Minibinder design against a Mycobacteriales ribonuclease H

Target, ribonuclease H: MSELIVVYTDGACHGNPGPGGWGAVVRFVDGEETQLYGGESATTNNRMELTAAIMALEAITSGSPVQLWTDSQYVRSGITSWIAGWKRNGWRTAARQPVKNADLWQRLDAAATTLTVDWRWIKGHAGHEGNELADALATRGAIEHGGSPRRQNGEGFRRPAGGARRGRRGVRRHAGS

Starting binder, 70 residues: SPEDALISPETAREYLESVRDRARRMEARGERPDPAAVRRLERLERELRAGPTPDVLAEIKAFFQEVDLS

Modelled complex:
Amino acid sequence: MSELIVVYTDGACHGNPGPGGWGAVVRFVDGEETQLYGGESATTNNRMELTAAIMALEAITSGSPVQLWTDSQYVRSGITSWIAGWKRNGWRTAARQPVKNADLWQRLDAAATTLTVDWRWIKGHAGHEGNELADALATRGAIEHGGSPRRQNGEGFRRPAGGARRGRRGVRRHAGS
Amino acid sequence: SPEDALISPETAREYLESVRDRARRMEARGERPDPAAVRRLERLERELRAGPTPDVLAEIKAFFQEVDLS
């Protein structure tokens, strides 16, 4: 029995600004998997990376510890080095301007603070099943880019994995982890 | 205070490499990264190689926090 919820996140953006998408895979301790994705018609890669992490963490209501995988140096640096100072100084840069993406950083901090999150950083994710699935979800979100982020309602949200991704699916026999 | 500490030259290099890698991925997709951001990246890369002064390190941190190529 795994005692960790394992999360994979990814963001994608096609332009500056331009259509973008985010994807998240949440694998619960009972083997259940939730797949989330969404898109925006005019956004940035950093916003999509933050959004993926936010949406994944907000979907977790249990008290189990979370291991979250991302390849975003931006997210890594914020979580490990920047947020503490921003919370102390009112979310301002050294130039006294609002921190870029402060809205999403504040939301991410709030979601992470309610949980126990072990942040894991990866360089590339080719061949890693969870990261490849999150990438595919982000790409779908960017392509569909006509809607608000989707998490629980509508065609963008997938059911937990009981049998999702049969055979070659993102989990073993569509439900493994 | 830890959040006020200068980033190390190694961290500065990692930040600039991250921006460079993202720009490269955009070009591979046929997208053009913001030319002003690319010029700023090139200048900071040169300045870091010439010597990691406190002002250069602070500017690289701010650049990485603010830049959006996409």

The target site includes a helical surface around Q73, Y74, S77 and W82 that extends to G85 and R88. It also takes in C13 through N16, T44 through N46, and K100 in a loop. All structures and changes in binding here are computational predictions, with no measurement to confirm them.

Each mutant is compared with the baseline, the best design so far, which is initially the starting binder. Changes are always in the binder.

1. K61D+D68P. K61 in helix 3 grazes target W82, while loop residue D68 hydrogen bonds to target N16 and T44 and forms a salt bridge with K100. The mutant is predicted to bind far worse and cannot be placed reliably. Proline removes the charge and restricts the backbone, a plausible cause, though the charge reversal at 61 may contribute.

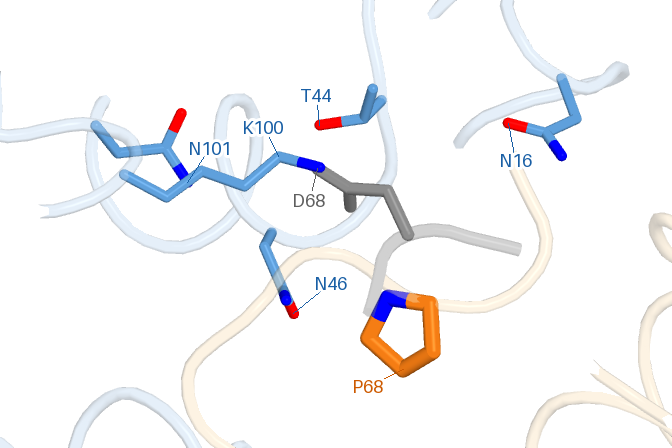
D68P overlaid on the baseline pose, with the old side chain gray, the new one orange, and target N16, T44 and K100 blue. The close-ups each come from a single predicted structure, whose polar contacts are dashed; only those that persist from model to model count as bonds in the text.

2. E14S+S70N. E14 in helix 1 brushes target Q73, and S70 contacts target C13 and hydrogen bonds to the N45 backbone. Predicted affinity rises, and this mutant becomes the baseline. S14 now hydrogen bonds to Q73, while N70 makes only faint contacts. Hydrogen bonds from binder S1 and R22 to target R88 and N46 disappear. Serine may suit the Q73 amide better, but neither change is tested alone.

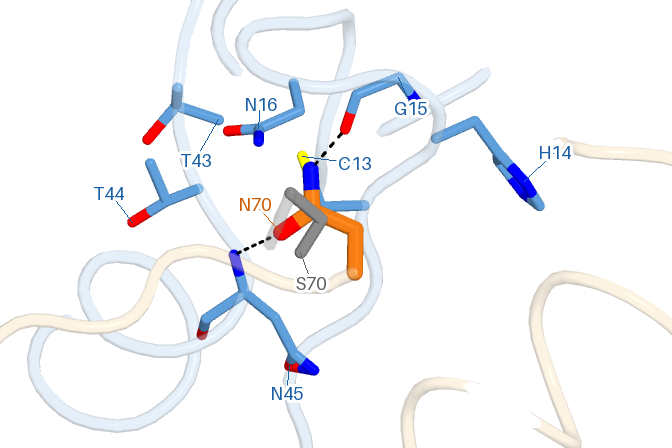
S70N beside target C13, G15, N16, T44 and N45.

3. F64H. F64 in helix 3 nestles against target Q73, Y74 and W82. The change is predicted to destabilize the complex severely, leaving no dependable binding geometry. Histidine is probably too small and polar for this largely aromatic patch.

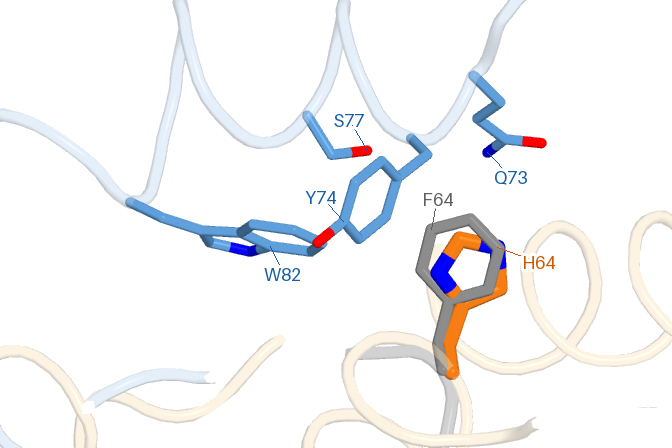
F64H overlaid on the baseline pose, with target Q73, Y74 and W82.

4. Y15Q+Q65F. Y15 in helix 1 lies against target S77 and W82 and hydrogen bonds to the latter, which Q65 in helix 3 also touches. Predicted affinity falls sharply, and the binder's placement becomes uncertain. Losing the tyrosine ring or crowding position 65 could be responsible.

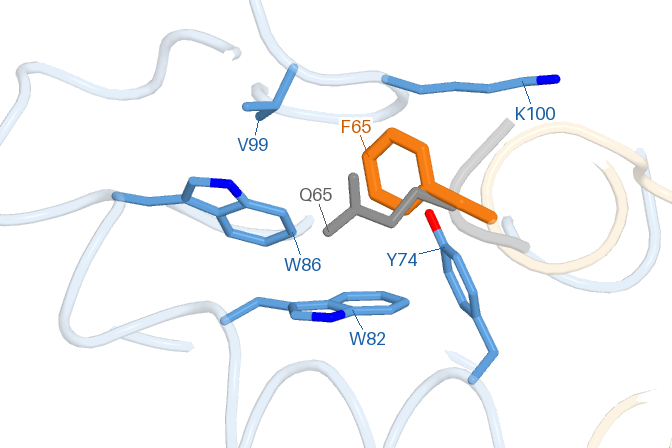
Q65F near target Y74, W82 and W86.

5. N70Q. The terminal N70 skims target C13, G15, N16, T44 and N45. This change is predicted to diminish binding greatly. Q70 settles against C13 and binder R22 regains its bond to target N46, but the binder's D68 backbone loses its hydrogen bond to N16. The extra methylene may push the tail out of position.

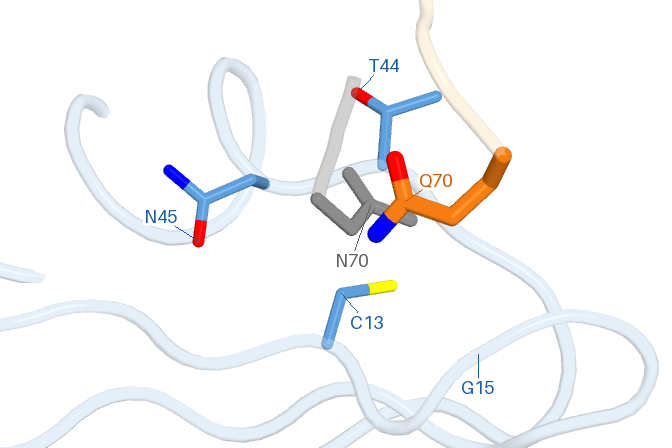
N70Q with the baseline overlaid on the mutant pose, near target C13, G15, T44 and N45.

6. F64M. The F64 ring contacts target Q73, Y74 and W82. With methionine, the design is predicted to bind much worse. M64 keeps Q73 and W82 but loses Y74, and a new hydrogen bond from binder D68 to target N46 does not compensate. The patch seems to need a flat ring as well as hydrophobicity.

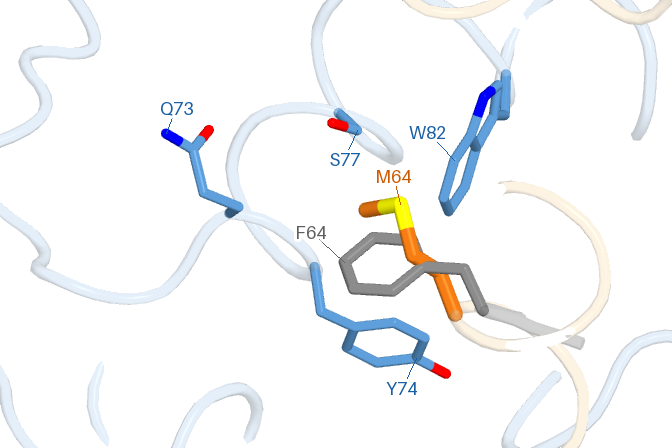
F64M among target Q73, Y74, S77 and W82.

7. Q65V+D68S. Q65 rests on target W82, and D68 engages target N16, T44 and K100. The pair is predicted to destabilize the complex strongly, and no clear arrangement emerges. Serine cannot form the salt bridge and valine is less suited to a helix, so either could contribute.

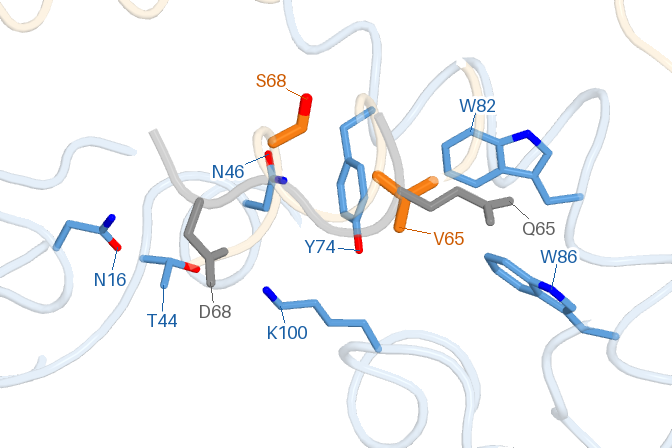
Q65V+D68S overlaid on the baseline pose, with target N16, T44, W82 and K100.

8. D68Y. D68 pairs with target K100, touches T44 and bonds to N16 through its backbone. Predicted affinity falls steeply, with no trustworthy pose to inspect. This single change suggests that a bulky neutral ring cannot replace a compact acid beside the lysine.

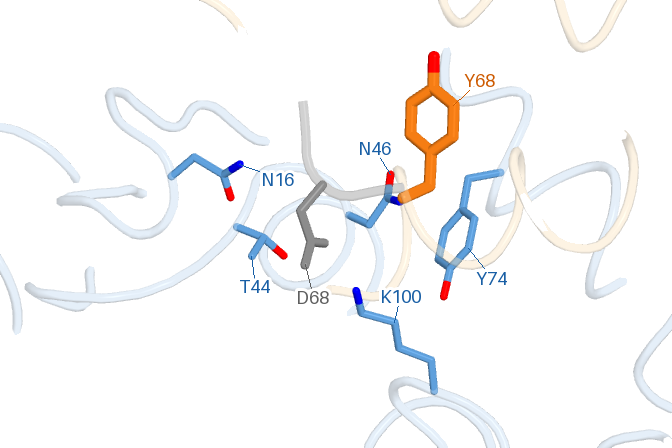
D68Y overlaid on the baseline pose, with target N16, T44 and K100.

9. Q65D+N70Q. Q65 contacts target W82, while N70 sits loosely by target C13 and N45. The mutant is predicted to bind far worse, and its contacts cannot be assigned. N70Q is already damaging alone, so this says little about aspartate at 65.

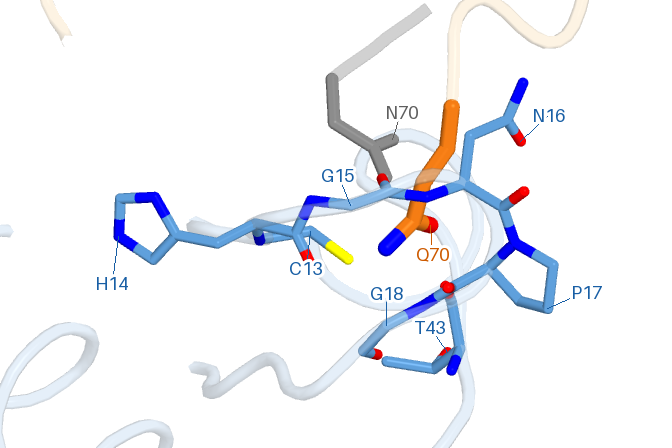
N70Q overlaid on the baseline pose, with target C13 through G18.

10. Y15F. Y15 touches target S77 and W82 and hydrogen bonds to W82. Removing its hydroxyl is predicted to diminish binding, though less drastically than the changes at 64. F15 keeps both neighbors and adds target Q73, while binder S1 and E31 gain bonds to target R88 and G15. The missing W82 hydrogen bond probably outweighs these gains.

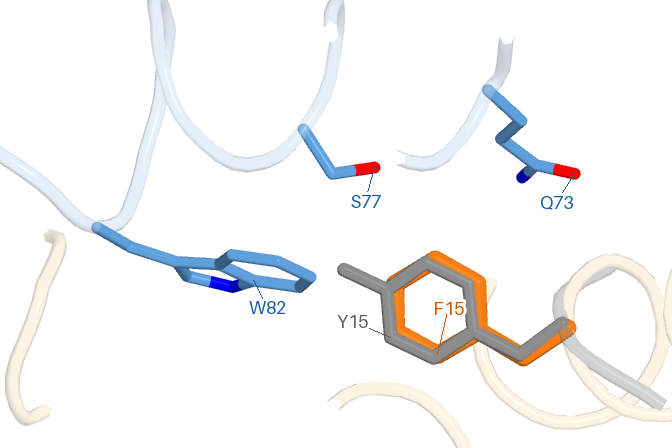
Y15F beside target Q73, S77 and W82.

11. E66Q. E66 in helix 3 hydrogen bonds to target K100 through its backbone. Predicted affinity is essentially unchanged, and the baseline keeps E66. Q66 retains the bond and leans against K100. Binder D21 gains a salt bridge to target K123, while binder Y15 loses contact with target S77. A backbone bond presumably has little need of the side chain's charge.

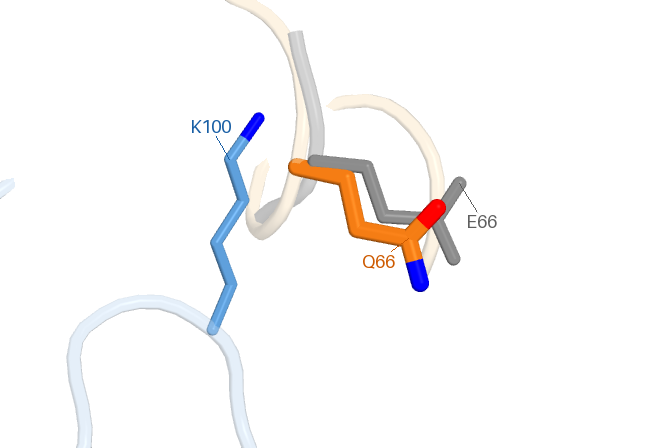
E66Q next to target K100.

12. E3S+D68T. E3 in the N-terminal loop lies over target G85, and D68 meets target N16, T44 and K100. Together the changes are predicted to diminish binding heavily, leaving the pose unresolved. Loss of the K100 salt bridge is a likely factor, although the effect of E3S cannot be separated.

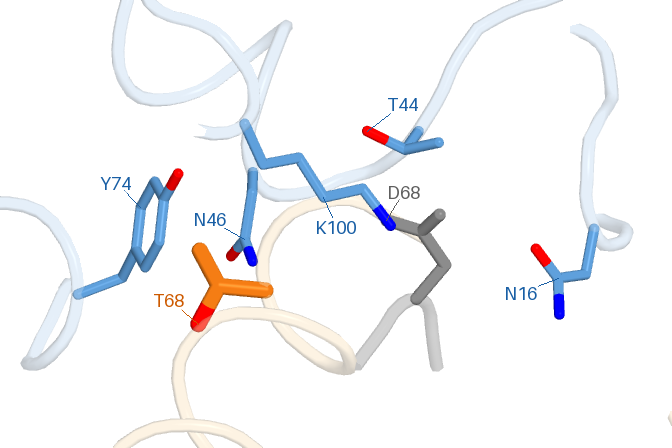
D68T overlaid on the baseline pose, with target N16, T44 and K100.

13. E31D. Loop residue E31 hydrogen bonds to target H14. The mutant is predicted to bind about as well as the baseline and is not carried forward. The shorter D31 only just reaches H14, suggesting that the bond contributes little.

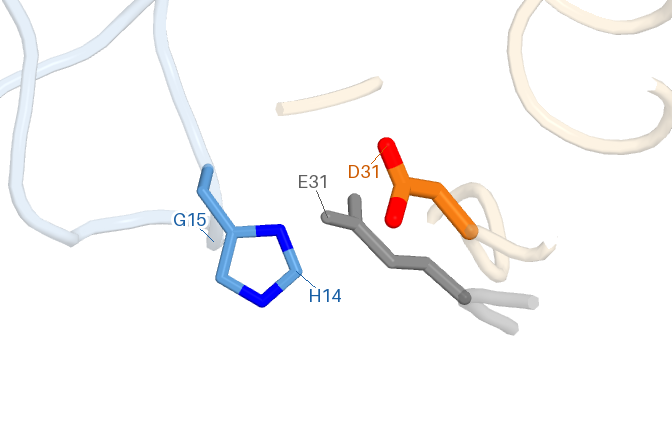
E31D near target H14 and G15.

14. E3V+D68S. E3 touches target G85, while D68 contacts target N16, T44 and K100. Predicted affinity falls a long way. V3 merely brushes target R88, and S68 keeps the backbone bond to N16 but loses T44 and K100. This fits a need for the aspartate side chain, though E3V may share the cost.

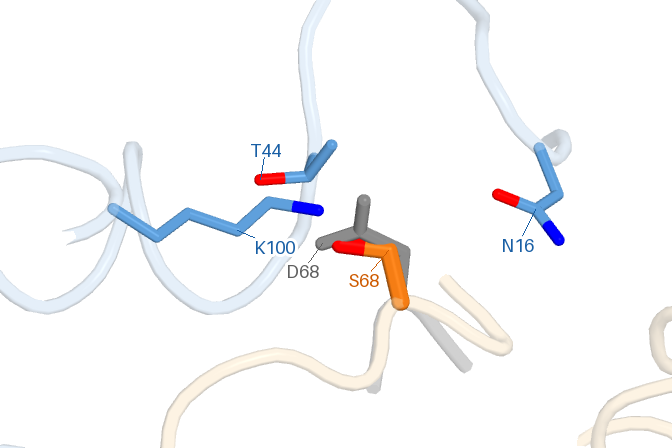
D68S beside target N16, T44 and K100.

15. E31N+L69N. E31 bonds to target H14, and L69 in the tail has no consistent target partner. The pair is predicted to destabilize the complex greatly, and no reliable pose is found. The contacts do not explain this. Since position 31 tolerates aspartate, one possibility is that L69 helps shape the tail.

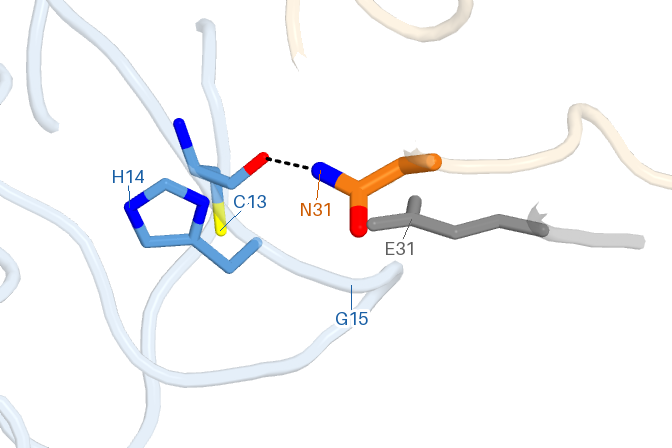
E31N near target C13, H14 and G15.

16. F64Y+L69E. F64 sits against target Q73, Y74 and W82, whereas L69 makes no lasting target contact. This mutant is predicted to bind much worse. Y64 retains only W82, and E69 grazes target N16, N45 and N46. Binder D68 trades its N16 bond and K100 salt bridge for a bond to target T44 and simple contact with K100. The added hydroxyl may fit poorly, or the new charge may rearrange the tail.

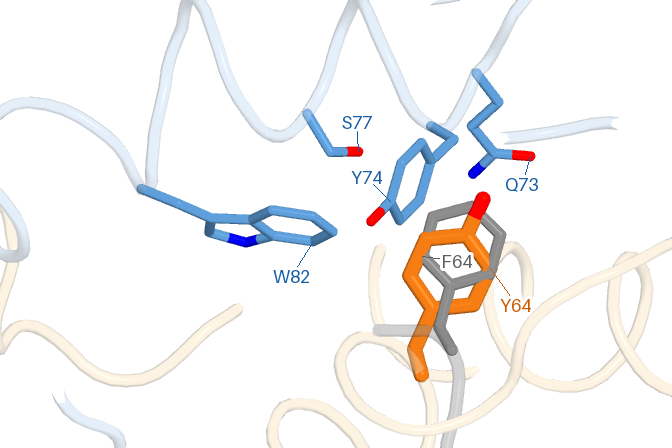
F64Y among target Q73, Y74, S77 and W82.

17. Y15Q+D68N. Y15 contacts target S77 and W82, and D68 engages target N16, T44 and K100. Predicted affinity falls markedly, with no convincing placement of the binder. Removing an aromatic ring and a negative charge probably weakens separate parts of the interface, in unknown proportions.

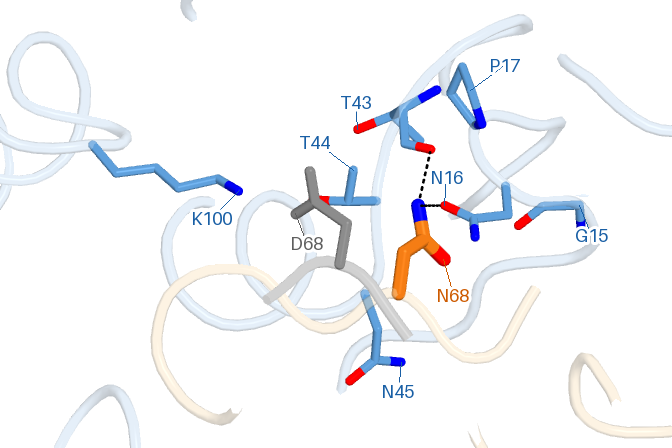
D68N near target N16, T44, N45 and K100.

18. S1F. The N-terminal S1 makes only glancing contact with target R88. The change is predicted to boost binding and joins the baseline. F1 rests against R88, binder D4 gains a salt bridge to it, and binder E3 reaches target A84. Binder S14 loses its bond to target Q73, and Y15 its contact with target S77. An aromatic ring suits arginine's flat, positive group and may steady the neighboring acids around it.

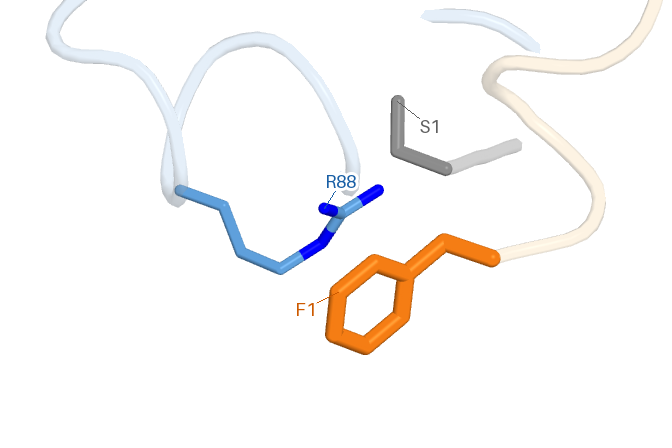
S1F beside target R88.

The best design is S1F+E14S+S70N: FPEDALISPETARSYLESVRDRARRMEARGERPDPAAVRRLERLERELRAGPTPDVLAEIKAFFQEVDLN

It is predicted to bind far better than the starting binder, and its interface is modelled with confidence. In this complex, binder N70 hydrogen bonds to the backbones of target C13 and N45, and the binder's V67 backbone bonds to target N46.

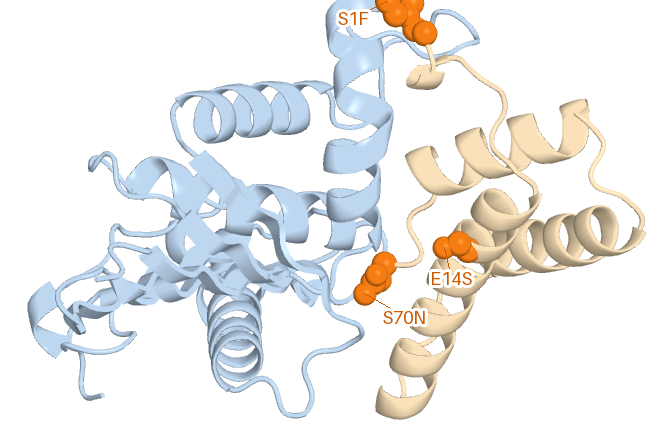
The final complex, with the target pale blue, the binder pale orange, and the S1F, E14S and S70N side chains as orange spheres.

The predictions favor a binder that meets target W82 with aromatic side chains: phenylalanine at 64, which also reaches target Q73 and Y74, and tyrosine at 15, with its hydrogen-bonding hydroxyl. In the tail they favor aspartate at 68, facing target K100, and a short polar residue at 70. Around target R88 they favor phenylalanine at 1, accompanied by acids at 3 and 4. Serine at 14 and asparagine at 70 are supported only as a pair, while positions 31 and 66 tolerate conservative changes.

The predictions argue against histidine or methionine at 64, removing the hydroxyl at 15, and lengthening 70 to glutamine. Every mutant that replaces D68 is predicted to bind far worse. The same holds for binder Q65 and L69, but these change only alongside other residues, so the case for keeping them is less certain.